Mutating a nanobody against a plant ARMC9 CTLH-like protein

The target, an ARMC9 CTLH-like domain-containing protein from flowering plants (possibly a single domain of it): MVLITTFSKLEVSILRYYIVQAVQFGRKDKLTEFFGIYGNDLLQSGQDWTPWFAIPYLKNPSLDPQFRVYFSREWFDALHLSFRNFLSEIFNGTHILQQKLCLMF

The starting nanobody: EVQLVESGGGLVQPGGSLRLSCAASGGTIGPGMVGWFRQAPGKEREFVAAIVTRSGAAAYADSVKGRFTISADNSKNTAYLQMNSLKPEDTAVYYCAKPSGSDGSDWGQGTLVTVSS

The site is mostly helical. The target's Phe35, Leu43, Phe53, Ala54, Pro56 and Tyr57 offer nonpolar surface, Gly36 and Gly39 leave a helix backbone exposed, and Lys28 follows a loop containing Gly26 and Arg27. The nanobody starts with all three binding loops (CDRs) and some framework residues against this site.

Every structure and binding effect here is computed, and none is measured. Numbering runs sequentially along each chain, without an antibody scheme. Each step mutates the nanobody and is compared with the best design so far.

1. What do p.Ala97Tyr and p.Gly104Glu do in CDR3? They bring a large predicted loss. Ala97 originally rests against the target's Tyr57, and Gly104 grazes its Lys28, but the mutant cannot be placed reliably on the target. Crowding by the new ring is plausible, though either mutation could be responsible.

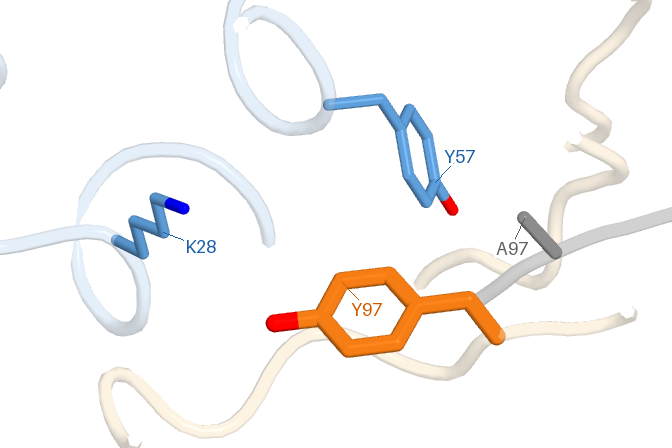
Close-up of p.Ala97Tyr with target Lys28 and Tyr57, showing, as in all close-ups, the old side chain in gray, the new in orange and target residues in blue. Throughout, dashed lines are the polar contacts of just the one model drawn; a bond that most other predictions lack is treated as absent in the text.

2. How does p.Ala57Ile fare in CDR2? It is predicted to strengthen binding and is kept. Alanine meets the target's Gly39 and Asn40, and isoleucine also reaches Gly36. Since glycines have no side chain, a larger nonpolar group can probably fill the space over them. Nearby, the binder's Ala59 trades target Thr50 for Leu43.

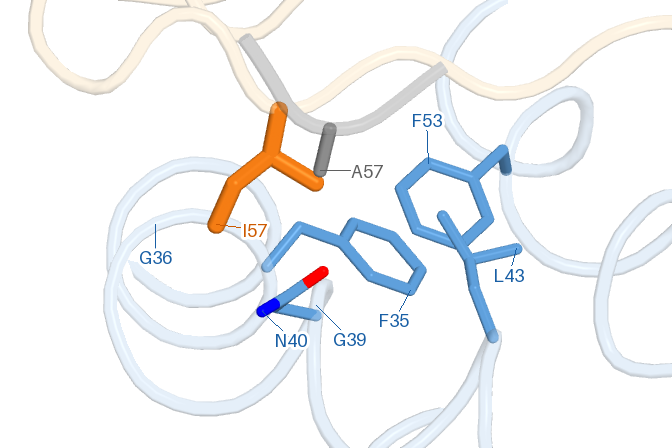
The p.Ala57Ile mutation with target Phe35, Gly36, Gly39, Asn40, Leu43 and Phe53.

3. What about p.Gly35Pro in CDR1 with p.Pro99Asp in CDR3? The pair comes out behind in the prediction. Asp99 forms a salt bridge with the target's Lys28 but gives up proline's contacts with Pro56 and Tyr57. The binder's Pro35 touches that tyrosine, yet positions 34 and 35 lose their backbone hydrogen bonds to it. The salt bridge apparently cannot repay these losses.

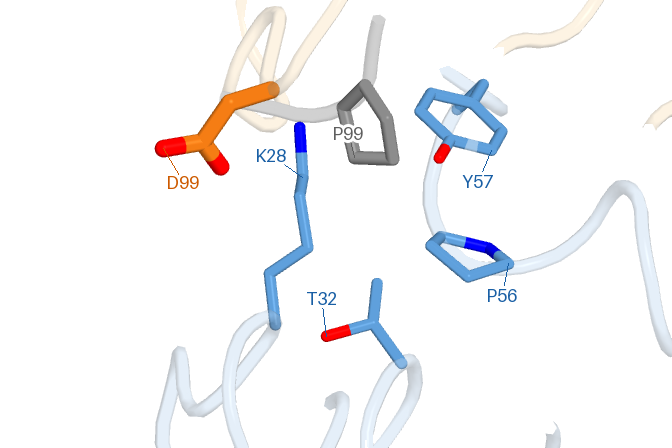
The p.Pro99Asp mutation with target Lys28, Thr32, Pro56 and Tyr57.

4. Where do p.Val34Ile in CDR1 and p.Ala59Met in CDR2 lead? They are expected to reduce affinity sharply. Ile34 loses valine's backbone hydrogen bond to the target's Tyr57, while Met59 meets the same target residues as alanine, Leu43 and Phe53. New contacts even appear elsewhere, so the contacts hardly explain so large a drop.

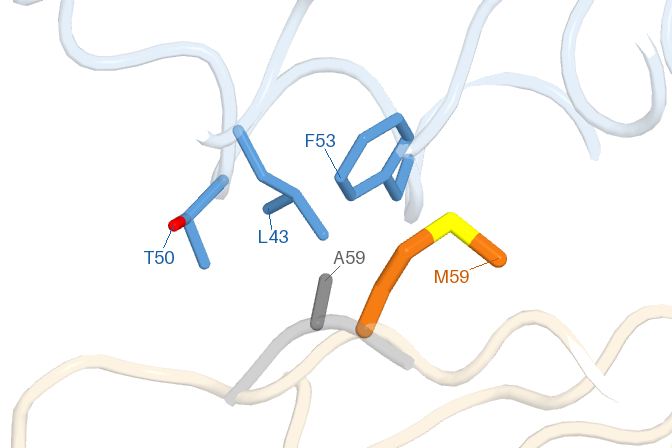
The p.Ala59Met mutation with target Leu43, Thr50 and Phe53.

5. And p.Val34Ile alone? It is predicted to be harmless, with no gain, and is not kept. The hydrogen bond to the target's Tyr57 again gives way to a faint contact, so it seems dispensable. That points to Met59, or the combination, in step 4; perhaps methionine is too bulky there.

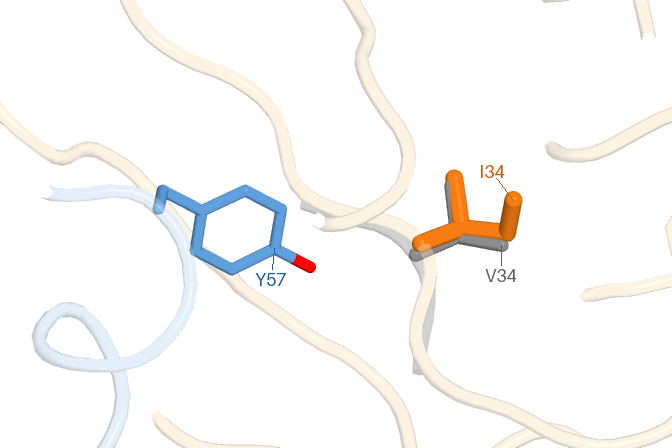
The p.Val34Ile mutation with target Tyr57.

6. What follows from p.Ser55Thr in CDR2 with p.Ala97Val? Predicted binding stays about level, and neither is kept. Thr55 sits more firmly than serine on the target's Gly36, and Val97 retains alanine's contact with Tyr57. Small losses elsewhere, including the binder's Phe37 leaving target Ala54, may offset any benefit.

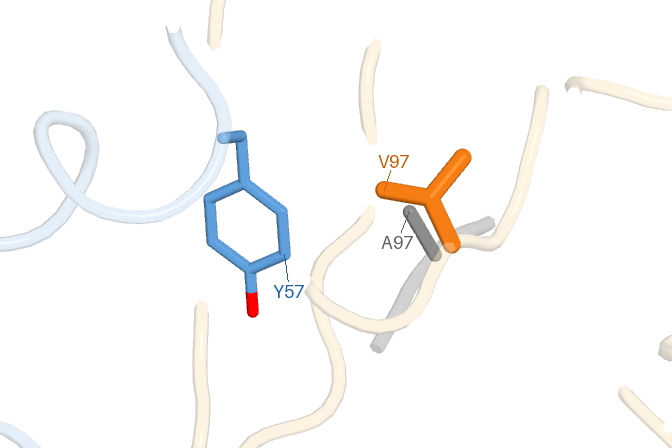
The p.Ala97Val mutation with target Tyr57.

7. How do p.Ile57Leu and p.Pro99Met compare? They come out far behind in the prediction. Ile57 had covered the target's Gly36, Gly39 and Asn40, and Pro99 its Pro56 and Tyr57; now no dependable binding arrangement emerges. Leucine branches farther from the backbone than isoleucine, and methionine removes proline's rigidity, but their effects cannot be separated.

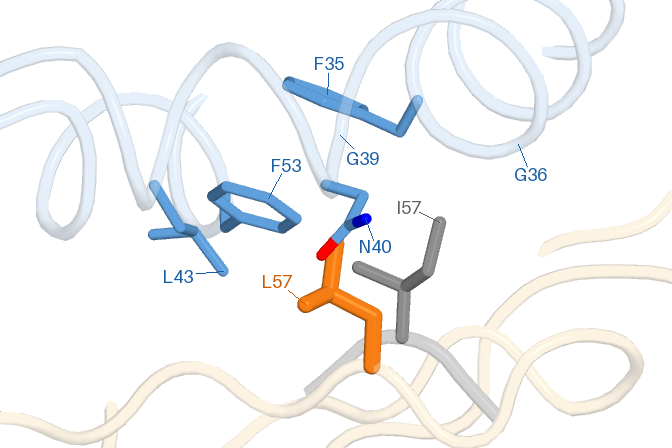
The p.Ile57Leu mutation with target Phe35, Gly36, Gly39, Asn40, Leu43 and Phe53.

8. What does p.Ser100Gly do in CDR3? Expected affinity is essentially unchanged, so serine stays. Its backbone hydrogen bond to the target's Lys28 fades to a light touch with glycine, suggesting that this bond contributes little.

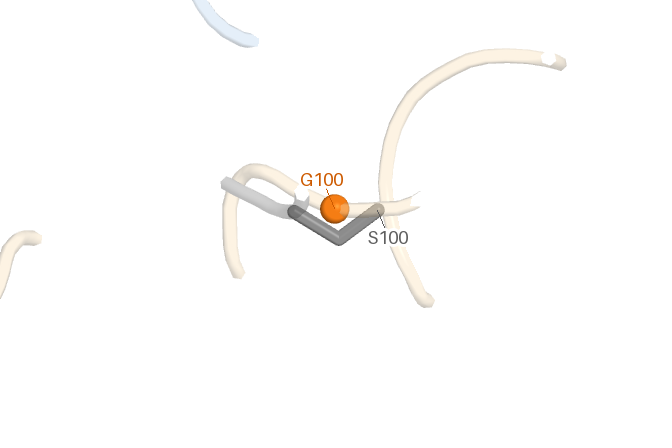
The p.Ser100Gly mutation, with no target residue close enough to be drawn.

9. What happens with p.Gly32Asn in CDR1 and p.Pro99Ala? There is no clear predicted gain or loss, and both are set aside. Asn32, like glycine, only brushes the target's Thr32, while Ala99 keeps Tyr57 but loses Pro56. The binder's Met33 gains a backbone hydrogen bond to Tyr57 as Ser100 loses its bond to Lys28, so the changes may cancel.

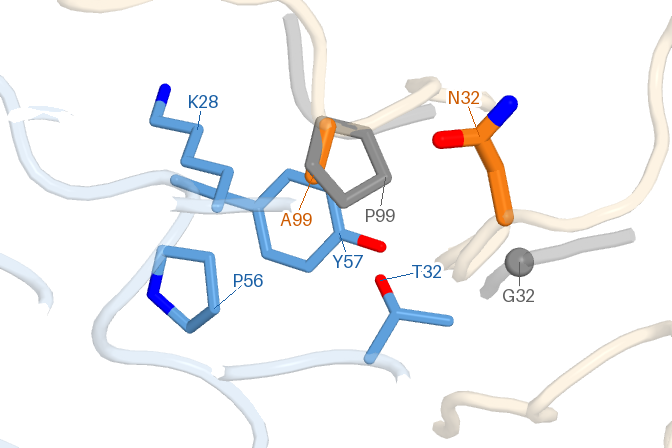
The p.Pro99Ala and p.Gly32Asn mutations with target Lys28, Thr32, Pro56 and Tyr57.

10. What is the effect of p.Ile57Ser? It is predicted to weaken binding. Where isoleucine lies against the target's Gly36, Gly39 and Asn40, the small, polar serine merely skims Phe35, Gly36 and Asn40. As in step 2, this patch seems to reward nonpolar coverage.

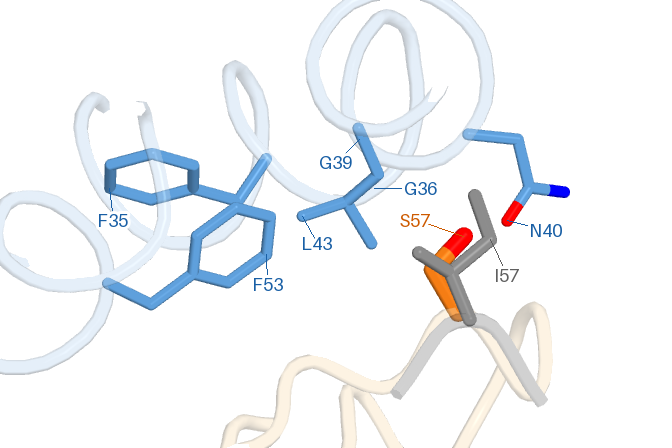
The p.Ile57Ser mutation with target Phe35, Gly36, Gly39, Asn40, Leu43 and Phe53.

11. How do p.Gly35Asn and p.Gly104Ile turn out? They are predicted to be very harmful. Asn35 hydrogen-bonds to the backbone of the target's Phe53 and touches Tyr57, but glycine's backbone bond to that tyrosine is gone. Ile104 loses even a slight contact with target Lys28. Either glycine may provide space or flexibility that a side chain removes.

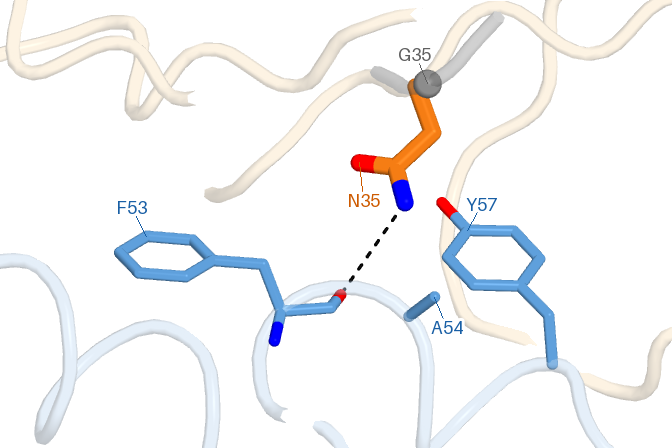
The p.Gly35Asn mutation with target Phe53, Ala54 and Tyr57.

12. What does p.Ala97Phe do on its own? The result is a large predicted loss. Alanine's contact with the target's Tyr57 gives way to a complex too uncertain to interpret. Together with steps 1 and 6, this suggests room for alanine or valine, but not for an aromatic ring.

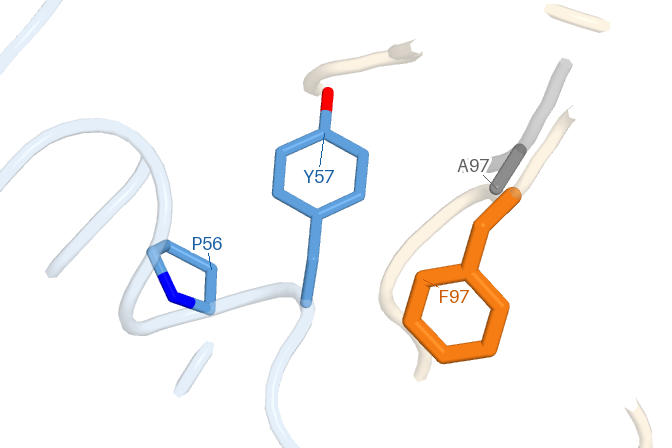
The p.Ala97Phe mutation with target Pro56 and Tyr57.

13. What of p.Ala58Pro in CDR2 with p.Gly101Asp in CDR3? They are expected to reduce affinity. Position 58 remains at the fringe of the target's Leu43, and Asp101 grazes Gly26 and Lys28, where glycine had no lasting contact. The binder's Phe37 loses target Ala54, but that also happens in neutral steps, so the cause is unclear.

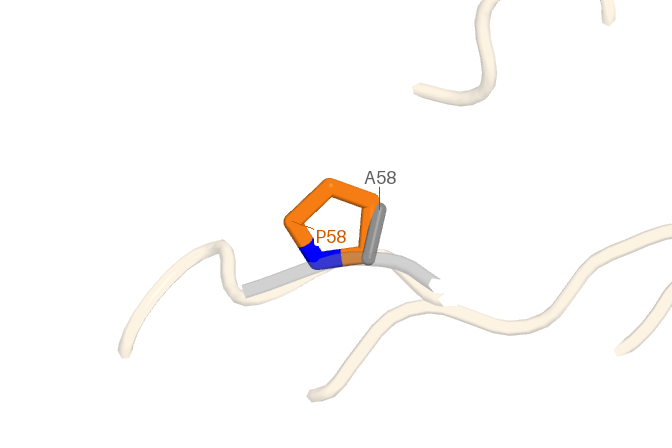
The p.Ala58Pro mutation, with no target residue close enough to be drawn.

14. How does p.Val34Ile fare alongside p.Ile57Val? The pair comes out ahead in the prediction, and both are kept. Val57 retains the target's Gly36, Gly39 and Asn40 and adds Phe53, while the binder's Ser55 settles against Gly36. Ile34 again loses the hydrogen bond to Tyr57. Because that mutation is neutral alone, valine probably deserves the credit, its compact branched shape seating CDR2 more snugly.

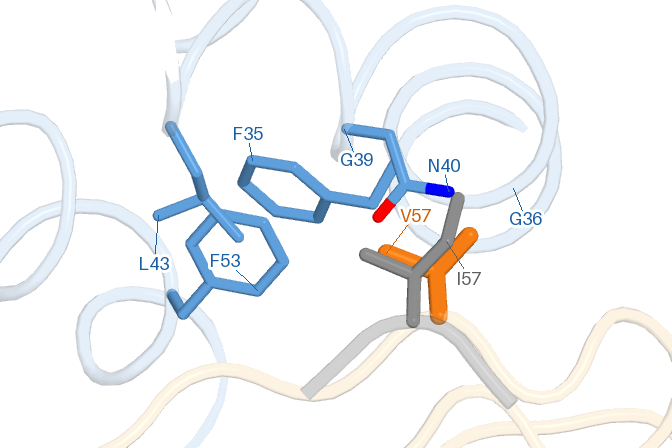
The p.Ile57Val mutation with target Phe35, Gly36, Gly39, Asn40, Leu43 and Phe53.

15. What does p.Ser105Val do in CDR3? It is expected to enhance affinity and is carried forward. Serine has no lasting target contact, whereas valine lies against Tyr57. The binder's Pro99 and Gly104 also engage target Lys28, and Ser102 reaches Gly26. A nonpolar contact with the ring may help position the whole loop.

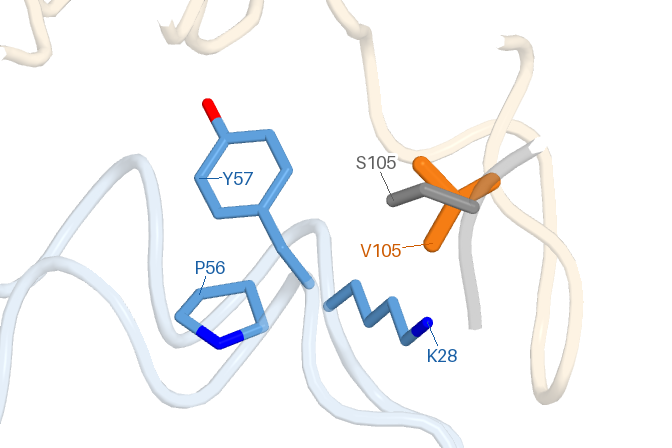
The p.Ser105Val mutation with target Lys28, Pro56 and Tyr57.

16. What comes of p.Gly30Ser in CDR1 with p.Pro99Leu? They give a predicted gain, and both are kept. Position 30 makes no steady contact either way, and Leu99 meets the same target residues as proline: Lys28, Pro56 and Tyr57. The binder's Ser102 now hydrogen-bonds to the backbone of target Gly26, Arg27 and Lys28, although Gly104 loses its bond to Lys28. Removing proline may let CDR3 align with the target loop, but neither mutation is tested alone.

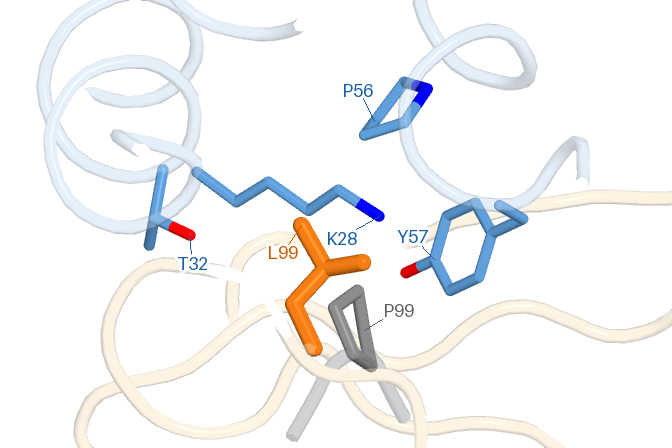
The p.Pro99Leu mutation with target Lys28, Thr32, Pro56 and Tyr57.

The overall best design comes from step 16 and carries p.Gly30Ser, p.Val34Ile, p.Ala57Val, p.Pro99Leu and p.Ser105Val. It comes out far ahead of the start in the prediction, with a confidently modelled interface.

Its sequence: EVQLVESGGGLVQPGGSLRLSCAASGGTISPGMIGWFRQAPGKEREFVAAIVTRSGVAAYADSVKGRFTISADNSKNTAYLQMNSLKPEDTAVYYCAKLSGSDGVDWGQGTLVTVSS

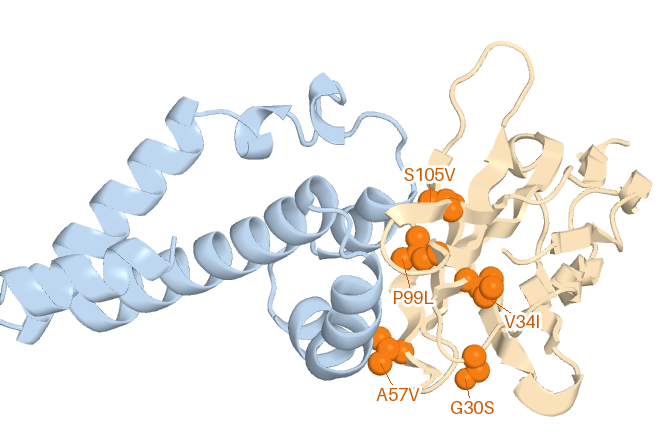
The final complex, with the target pale blue, the binder pale orange and side chains that differ from the start as orange spheres.

For this target, the predictions favor surrounding Tyr57 with nonpolar side chains: the binder's Met33, Phe37, Ala97, Leu99, Val105 and Trp107, with Gly35 supplying a backbone hydrogen bond. Over the target's Gly36 and Gly39, they favor a compact, branched nonpolar residue at binder position 57, valine or else isoleucine. The binder's Phe47, Val52 and small Ala59 cover neighboring helical surface, while Ser102 and Asp103 hold the target's loop and Lys28 largely through backbone hydrogen bonds.

The predictions argue against an aromatic ring at binder position 97, serine at 57 and, less directly, methionine at 59. Replacing the binder's Gly35 or Gly104, or placing an acid near the target's Lys28, also calls for caution, though that evidence comes only from paired mutations.